# Editing a minibinder against a PA2169 family protein

The target is a PA2169 family four-helix-bundle protein from a Gammaproteobacteria bacterium.

Target sequence: MNEAKTISTLNNLIETCKDGEQGFLDCAEQVTDKGIKSKLEERAHRCAEGVRELQEQVKQLGEEPETSSSTTGTMHRGWVNFKAKITAQSDKSILEEVERGEDIALKSYRKALDADLPADIHKIVERQYKGVEQNYKEVREMRERATSPRSPR

Starting binder: DYELVRRFLNAFKLNQKIFKEMGDEDLEQDAKEQTEFFSKVYEEGDLELMKKSLEFLNFLIKAYENQ

Folding the sequences together gives this model.
């Protein structure tokens, strides 16, 4: 087993999860529906827990883990946030951006699971992957509900 | 204001170069959207929006430089 490759794979996932954590927090700040806001904040917390879990695995392999989000994610979130500030983006539009981020996370996890990870690390990553799948379904359901505005009264 | 317009155009141009240099597939849609949006900002001459846009464009430049 190549420890350097395992560490690199874990650090890429940590970076992805840091991007996810910040992405959920940024979107939670922008949505108007308090139920959606609470759900996004909960998901950010889950991301932070996942990050710490992966970081512990890197430390056990004898290296210092990744601690920051990606440049790509930072630039993307900056654009999303800028658009939200200058346009009256709906909760639906904001959730569409959340779904886009979740799709990226799912791809990153699938790539990591296709790597030759030690069995104990693979199990952790697989469990986290299932959590991301579940969250993706929940976000999609929230977005679909947001597409049905009620008549003003 | 000539100075604001000049700084805006320079930052916009530099960001287009940054996106090309990164070649990041995950940013391709963002780059297309930004090109369309900031071209419109320039064409319409909305100075208040241009100022806000410049702040954003500088944020991106800094994010790229700090990697």
């Amino acid at each position: 087993m190549n420890e350097a490759k395992t560490i690199s794979t874990l650090n890429n996932l940590i970076e992805t999860c840091k991007d996810g954590e910040q992405g959920f927090l940024d979107c939670a700040e922008q949505v108007t529906d308090k139920g959606i806001k609470s759900k996004l904040e909960e998901r950010a917390h889950r991301c932070a827990e996942g990050v710490r879990e992966l970081q512990e695995q890197v430390k056990q392999l004898g290296e210092e883990p990744e601690t920051s989000s990606s440049t790509t994610g930072t630039m993307h979130r900056g654009w999303v946030n800028f658009k939200a500030k200058i346009t009256a983006q709906s909760d639906k539009s904001i959730l569409e951006e959340v779904e886009r981020g979740e799709d990226i996370a799912l791809k990153s996890y699938r790539k990591a699971l296709d790597a030759d990870l030690p069995a104990d690390i693979h199990k952790i990553v697989e469990r986290q992957y299932k959590g991301v799948e579940q969250n993706y379904k929940e976000v999609r359901e929230m977005r679909e509900r947001a597409t049905s505005p009620r008549s003003p009264r | 204001d000539y100075e604001l317009v000049r700084r805006f155009l320079n930052a916009f141009k530099l960001n287009q170069k940054i996106f090309k240099e990164m070649g990041d597939e995950d940013l391709e849609q963002d780059a297309k959207e930004q090109t369309e949006f900031f071209s419109k900002v320039y064409e319409e001459g909305d100075l208040e929006l241009m100022k806000k846009s410049l702040e954003f464009l500088n944020f991106l430049i800094k994010a790229y430089e700090n990697q």

All structures here are predicted, and every binding outcome is computed from their interfaces rather than measured.

## p.Phe19Trp and p.Asp30Ser

In the starting binder, our baseline, Phe19 in helix 1 rests on target Met75, while Asp30 in helix 2 hydrogen-bonds to target His76 and packs against it and Trp79. Together, p.Phe19Trp and p.Asp30Ser leave predicted binding essentially unchanged, so the baseline stays. Trp19 still meets Met75, and Ser30 keeps the hydrogen bond without the packing. The edits could be neutral or offset each other.

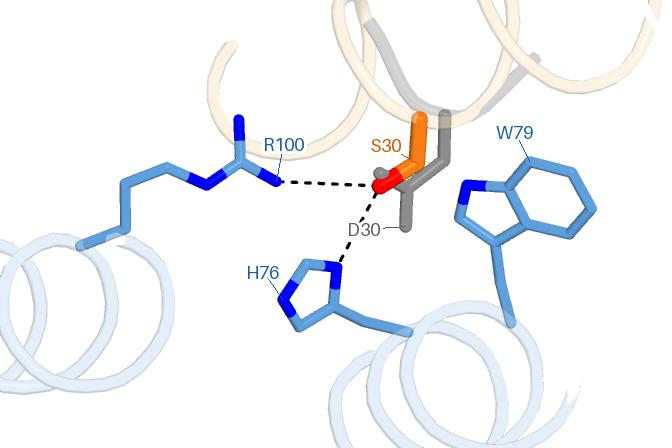
The p.Asp30Ser site with target His76, Trp79 and Arg100, showing the old side chain in gray, the new in orange and target residues in blue. Dashes in these pictures mark polar contacts in a single prediction; a bond that most other predictions lack is treated as absent in the text.

## p.Asp26Gln

Binder Asp26, in helix 2, only grazes target Thr72. The edit is predicted to strengthen binding, and this mutant becomes the baseline. Gln26 packs against Thr72 and makes a backbone hydrogen bond with target Arg100, so a longer, neutral side chain probably fits better here.

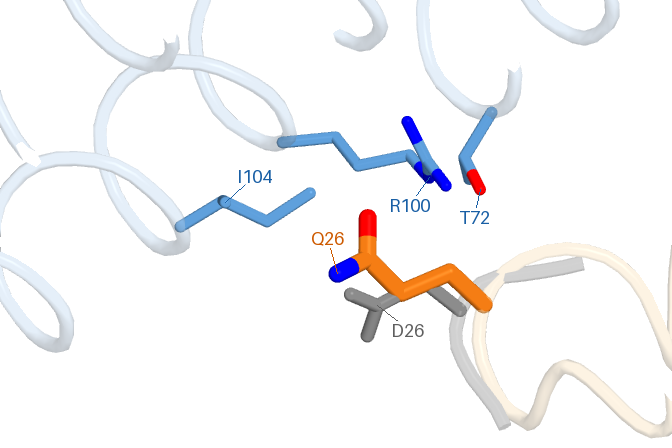
The p.Asp26Gln edit beside target Thr72, Arg100 and Ile104.

## p.Leu60Arg

Leu60, in the binder's third helix, lies against target Met75. Arginine here is predicted to weaken binding and is dropped. Arg60 still reaches Met75, but binder Phe19 no longer does. A charge likely sits poorly in this hydrophobic cluster.

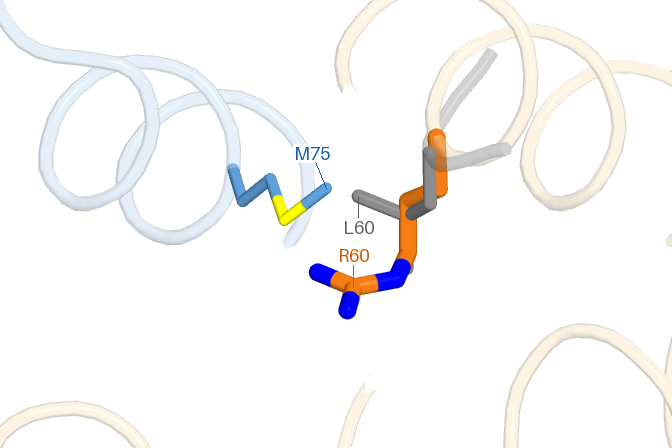
The p.Leu60Arg edit with target Met75.

## p.Ser53Asp

Binder Ser53, also in helix 3, makes only glancing contact with target Phe82. With aspartate, predicted binding weakens sharply, and the baseline stands. The complex cannot be modelled with confidence, so the new contacts are unknown. One plausible cause is the cost of burying a carboxylate beside an aromatic ring.

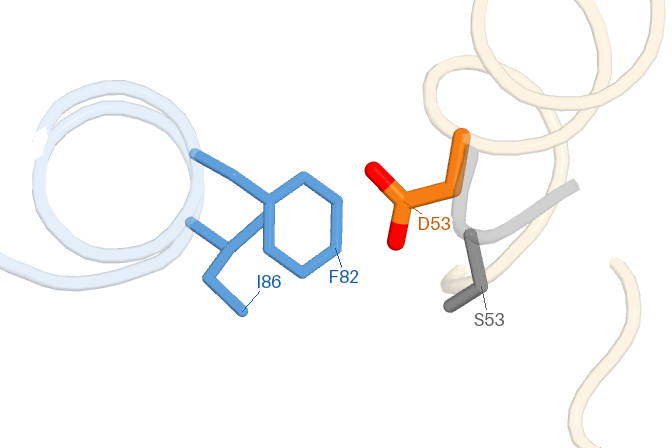
The p.Ser53Asp mutant laid onto the baseline's pose, near target Phe82 and Ile86.

## p.Phe37Tyr

From binder helix 2, Phe37 packs against target Trp79, Phe82 and Ile86. Tyrosine makes no appreciable difference to predicted binding and is not kept. It meets the same residues, suggesting that the ring does the work and the hydroxyl is merely tolerated.

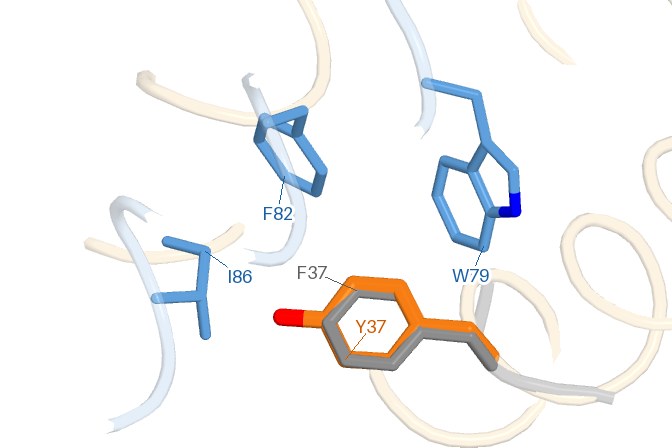
The p.Phe37Tyr edit among target Trp79, Phe82 and Ile86.

## p.Leu27Phe

Binder Leu27, in helix 2, sits against target Thr72 and His76. This mutant is predicted to bind more weakly and is set aside. Phe27 contacts target Met75 instead, and binder Phe19 loses that partner. Binder Asp24 gives up its hydrogen bond to Thr72, while Gln26 moves from Thr72 to target Ile104. The ring seems to unsettle its neighbours.

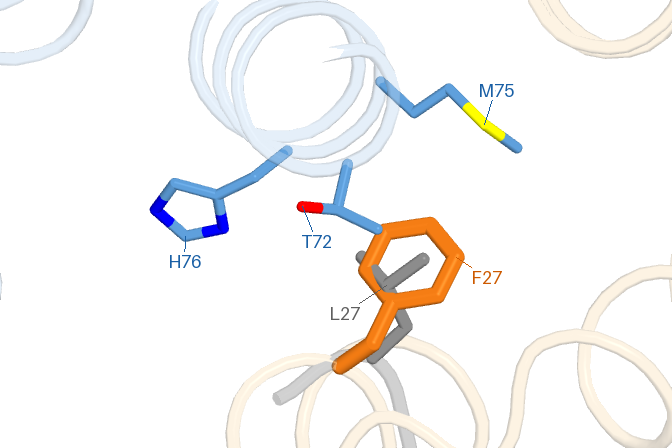
The p.Leu27Phe edit with target Thr72, Met75 and His76.

## p.Gln34Met

Gln34, in binder helix 2, leans on target Trp79. Methionine is predicted to weaken binding, so glutamine stays. Met34 keeps the Trp79 contact, but binder Phe59 leaves target Gly78. That hints at a small shift in pose without really explaining the result.

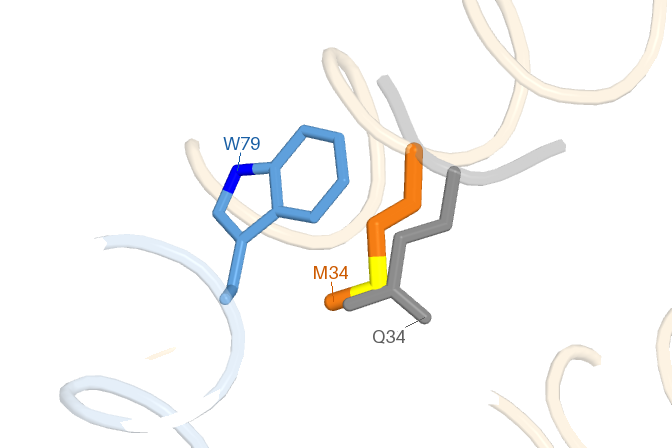
The p.Gln34Met edit against target Trp79.

## p.Leu27Arg

This edit replaces binder Leu27, which packs on target Thr72 and His76, with a long, charged residue. Predicted binding weakens, and leucine is retained. Arg27 hydrogen-bonds to the Thr72 backbone and still touches His76, but both it and binder Gln26 lose their packing on Thr72. The new bond apparently cannot make up for that fit.

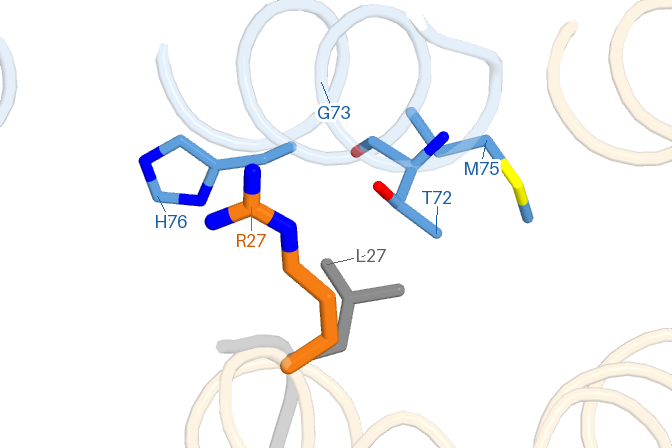
The p.Leu27Arg edit near target Thr72, Gly73, Met75 and His76.

## p.Gln67Leu

The binder's C-terminal Gln67 packs against target Thr71 and hydrogen-bonds to it. Leucine is predicted to weaken binding and is not adopted. The packing survives but the hydrogen bond goes, which suggests that this edge suits a polar side chain.

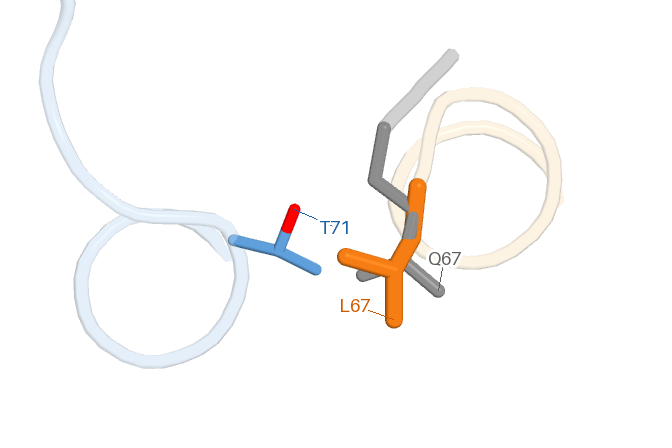
The p.Gln67Leu edit beside target Thr71.

## p.Phe56Val and p.Ala63Val

In binder helix 3, Phe56 covers target Gly78, Trp79 and Phe82, whereas Ala63 just brushes target Thr71, Thr74 and Met75. The pair is predicted to strengthen binding, and both valines enter the baseline.

Val56 touches only Phe82, and Val63 packs on Thr74 and Met75. Binder Gln26 switches from target Thr72 to His76, Asp24 loses its hydrogen bond to Thr72, and Phe59 leaves Gly78. Shifting bulk along the helix may let it settle better, though neither edit can be credited alone.

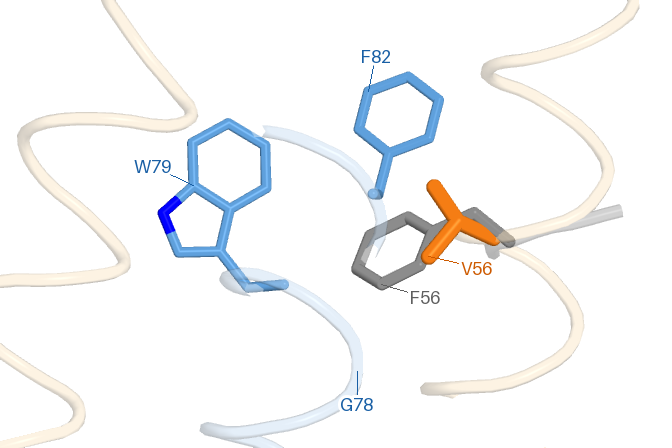
The p.Phe56Val edit with target Gly78, Trp79 and Phe82.

## p.Phe37Leu and p.Gln67Leu

Binder Phe37 spans target Trp79, Phe82 and Ile86, and Gln67 now only packs on target Thr71. Making both leucine weakens predicted binding, leaving the baseline in place. Leu37 misses Phe82, Leu67 stays on Thr71, and binder Leu60 picks up target Gly78. The lost ring may matter, but p.Gln67Leu was already unfavorable alone on the earlier baseline.

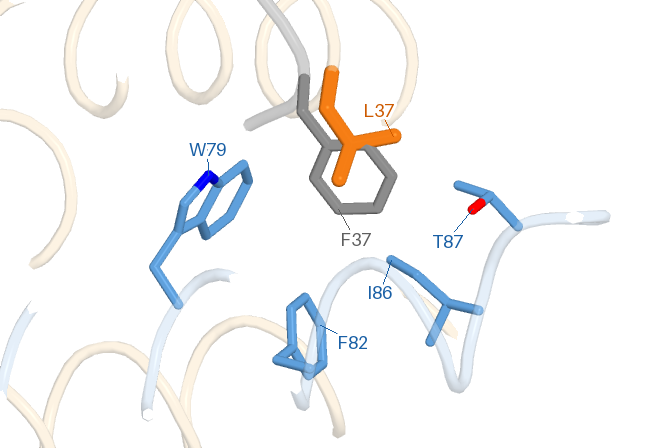
The p.Phe37Leu edit near target Trp79, Phe82, Ile86 and Thr87.

## p.Gln26Asn and p.Val56Phe

Binder Gln26 now packs on and hydrogen-bonds to target His76, and Val56 touches target Phe82. Shortening the first while restoring phenylalanine at the second is predicted to weaken binding, and neither edit is kept. Asn26 loses His76 and only skims target Thr72 and Ile104. Phe56 regains target Gly78 and Trp79, and binder Asp24 and Gln67 recover hydrogen bonds to Thr72 and Thr71, respectively. Asparagine may be too short, or phenylalanine too bulky.

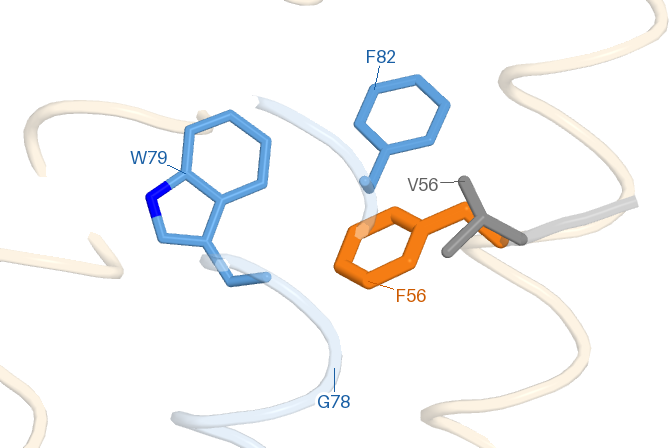
The p.Val56Phe edit with target Gly78, Trp79 and Phe82.

## p.Gln34Met on the current baseline

Binder Gln34 still rests on target Trp79. This time methionine leaves predicted binding about level, and the baseline holds. Met34 keeps the same contact. Its earlier penalty may depend on the surrounding residues, but in neither setting does extra hydrophobicity help.

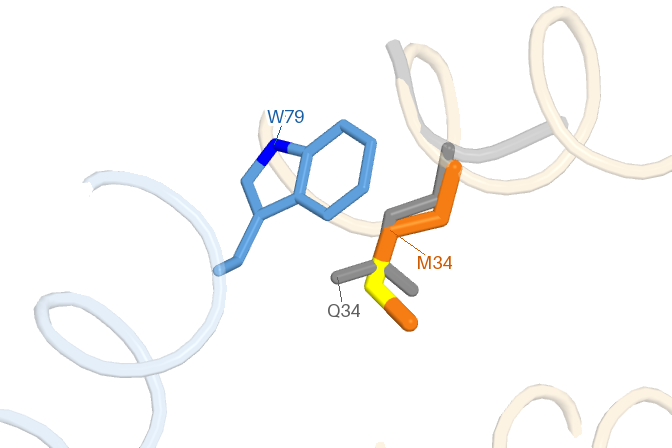
The p.Gln34Met edit on this baseline, beside target Trp79.

## p.Leu27His and p.Val56Leu

Binder Leu27 now contacts target Thr72, Met75 and His76, while Val56 meets target Phe82. The double mutant is predicted to bind more weakly and is discarded. His27 keeps only Thr72, which binder Asp24 loses, and Leu56 adds target Gly78 and Trp79. Poorer packing at 27 or crowding at 56 could be responsible.

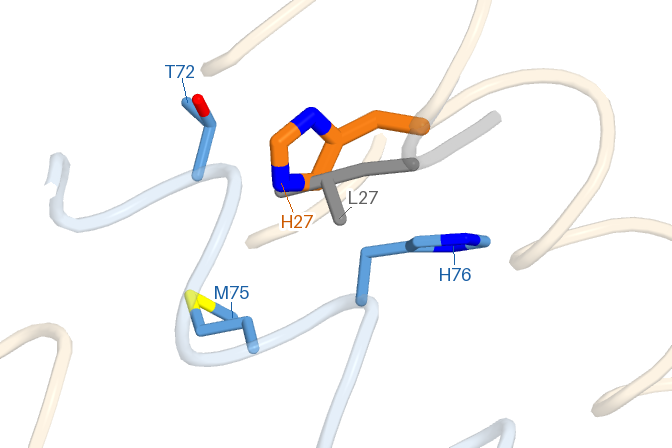
The p.Leu27His edit with target Thr72, Met75 and His76.

## p.Leu27Ile and p.Leu60Pro

Both binder leucines touch target Met75, with Leu27 also on Thr72 and His76. These edits are predicted to weaken binding severely, so the baseline is unchanged. Ile27 loses Met75 while Pro60 keeps it, and binder Met22 and Phe59 gain target Thr72 and Thr74, respectively. Proline, lacking a backbone NH, probably distorts helix 3, although isoleucine may contribute.

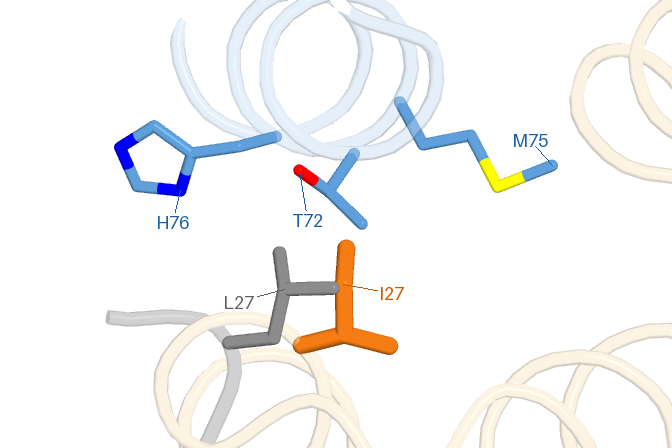
The p.Leu27Ile edit near target Thr72, Met75 and His76.

## p.Glu33Ala

Glu33, in binder helix 2, packs on and hydrogen-bonds to target Trp79 and forms salt bridges with target Lys83 and Arg100. Trimming it to alanine is predicted to strengthen binding, and the edit is carried forward. Ala33 retains only the Trp79 packing, while binder Leu60 gains target Gly78. The contacts do not readily explain this. Perhaps the polar bonds never repaid the cost of desolvating glutamate, or alanine steadies the helix.

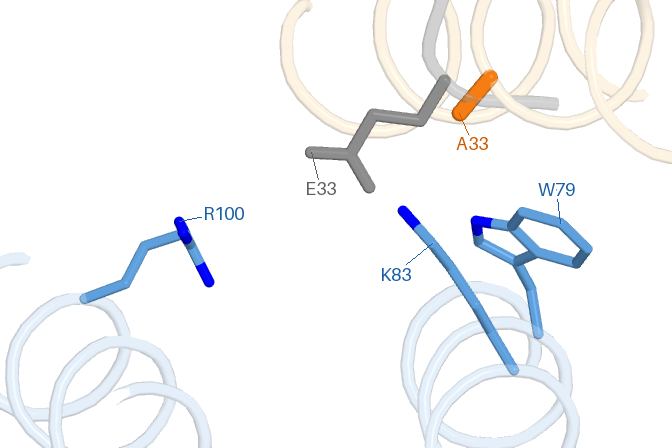
The p.Glu33Ala edit with target Trp79, Lys83 and Arg100.

## What the target wants from a binder

The best design carries p.Asp26Gln, p.Glu33Ala, p.Phe56Val and p.Ala63Val. It is predicted to bind far more strongly than the starting binder, with a confidently modelled interface.

Final binder: DYELVRRFLNAFKLNQKIFKEMGDEQLEQDAKAQTEFFSKVYEEGDLELMKKSLEVLNFLIKVYENQ

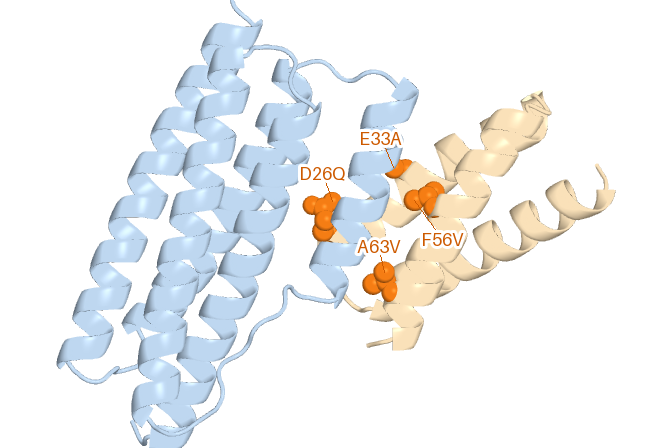
The final complex, with the target in pale blue, the binder in pale orange and side chains that differ from the start as orange spheres.

The predictions favor hydrophobic cover for the target's helical surface from Thr71 to Ile86. Binder Phe19, Met22, Leu27, Leu60 and Val63 surround target Met75. Binder Phe37, Phe38, Leu49 and Val56 cover the patch formed by target Trp79, Phe82 and Ile86. Leucine fares best of the residues tried at 27 and 60, either phenylalanine or tyrosine serves at 37, and valines at 56 and 63 are favored as a pair.

Around this core, the models prefer glutamine at binder 26, which joins Asp30 at target His76, and at 67, beside target Thr71. Against target Trp79, alanine is preferred to glutamate at binder 33, and glutamine suffices at 34.

The predictions argue against aspartate at binder 53, arginine at 27 or 60, a bulky ring at 27, and probably proline within helix 3. An extra hydrogen bond or salt bridge does not by itself mean stronger predicted binding, and here the fit of the side chains appears to matter more.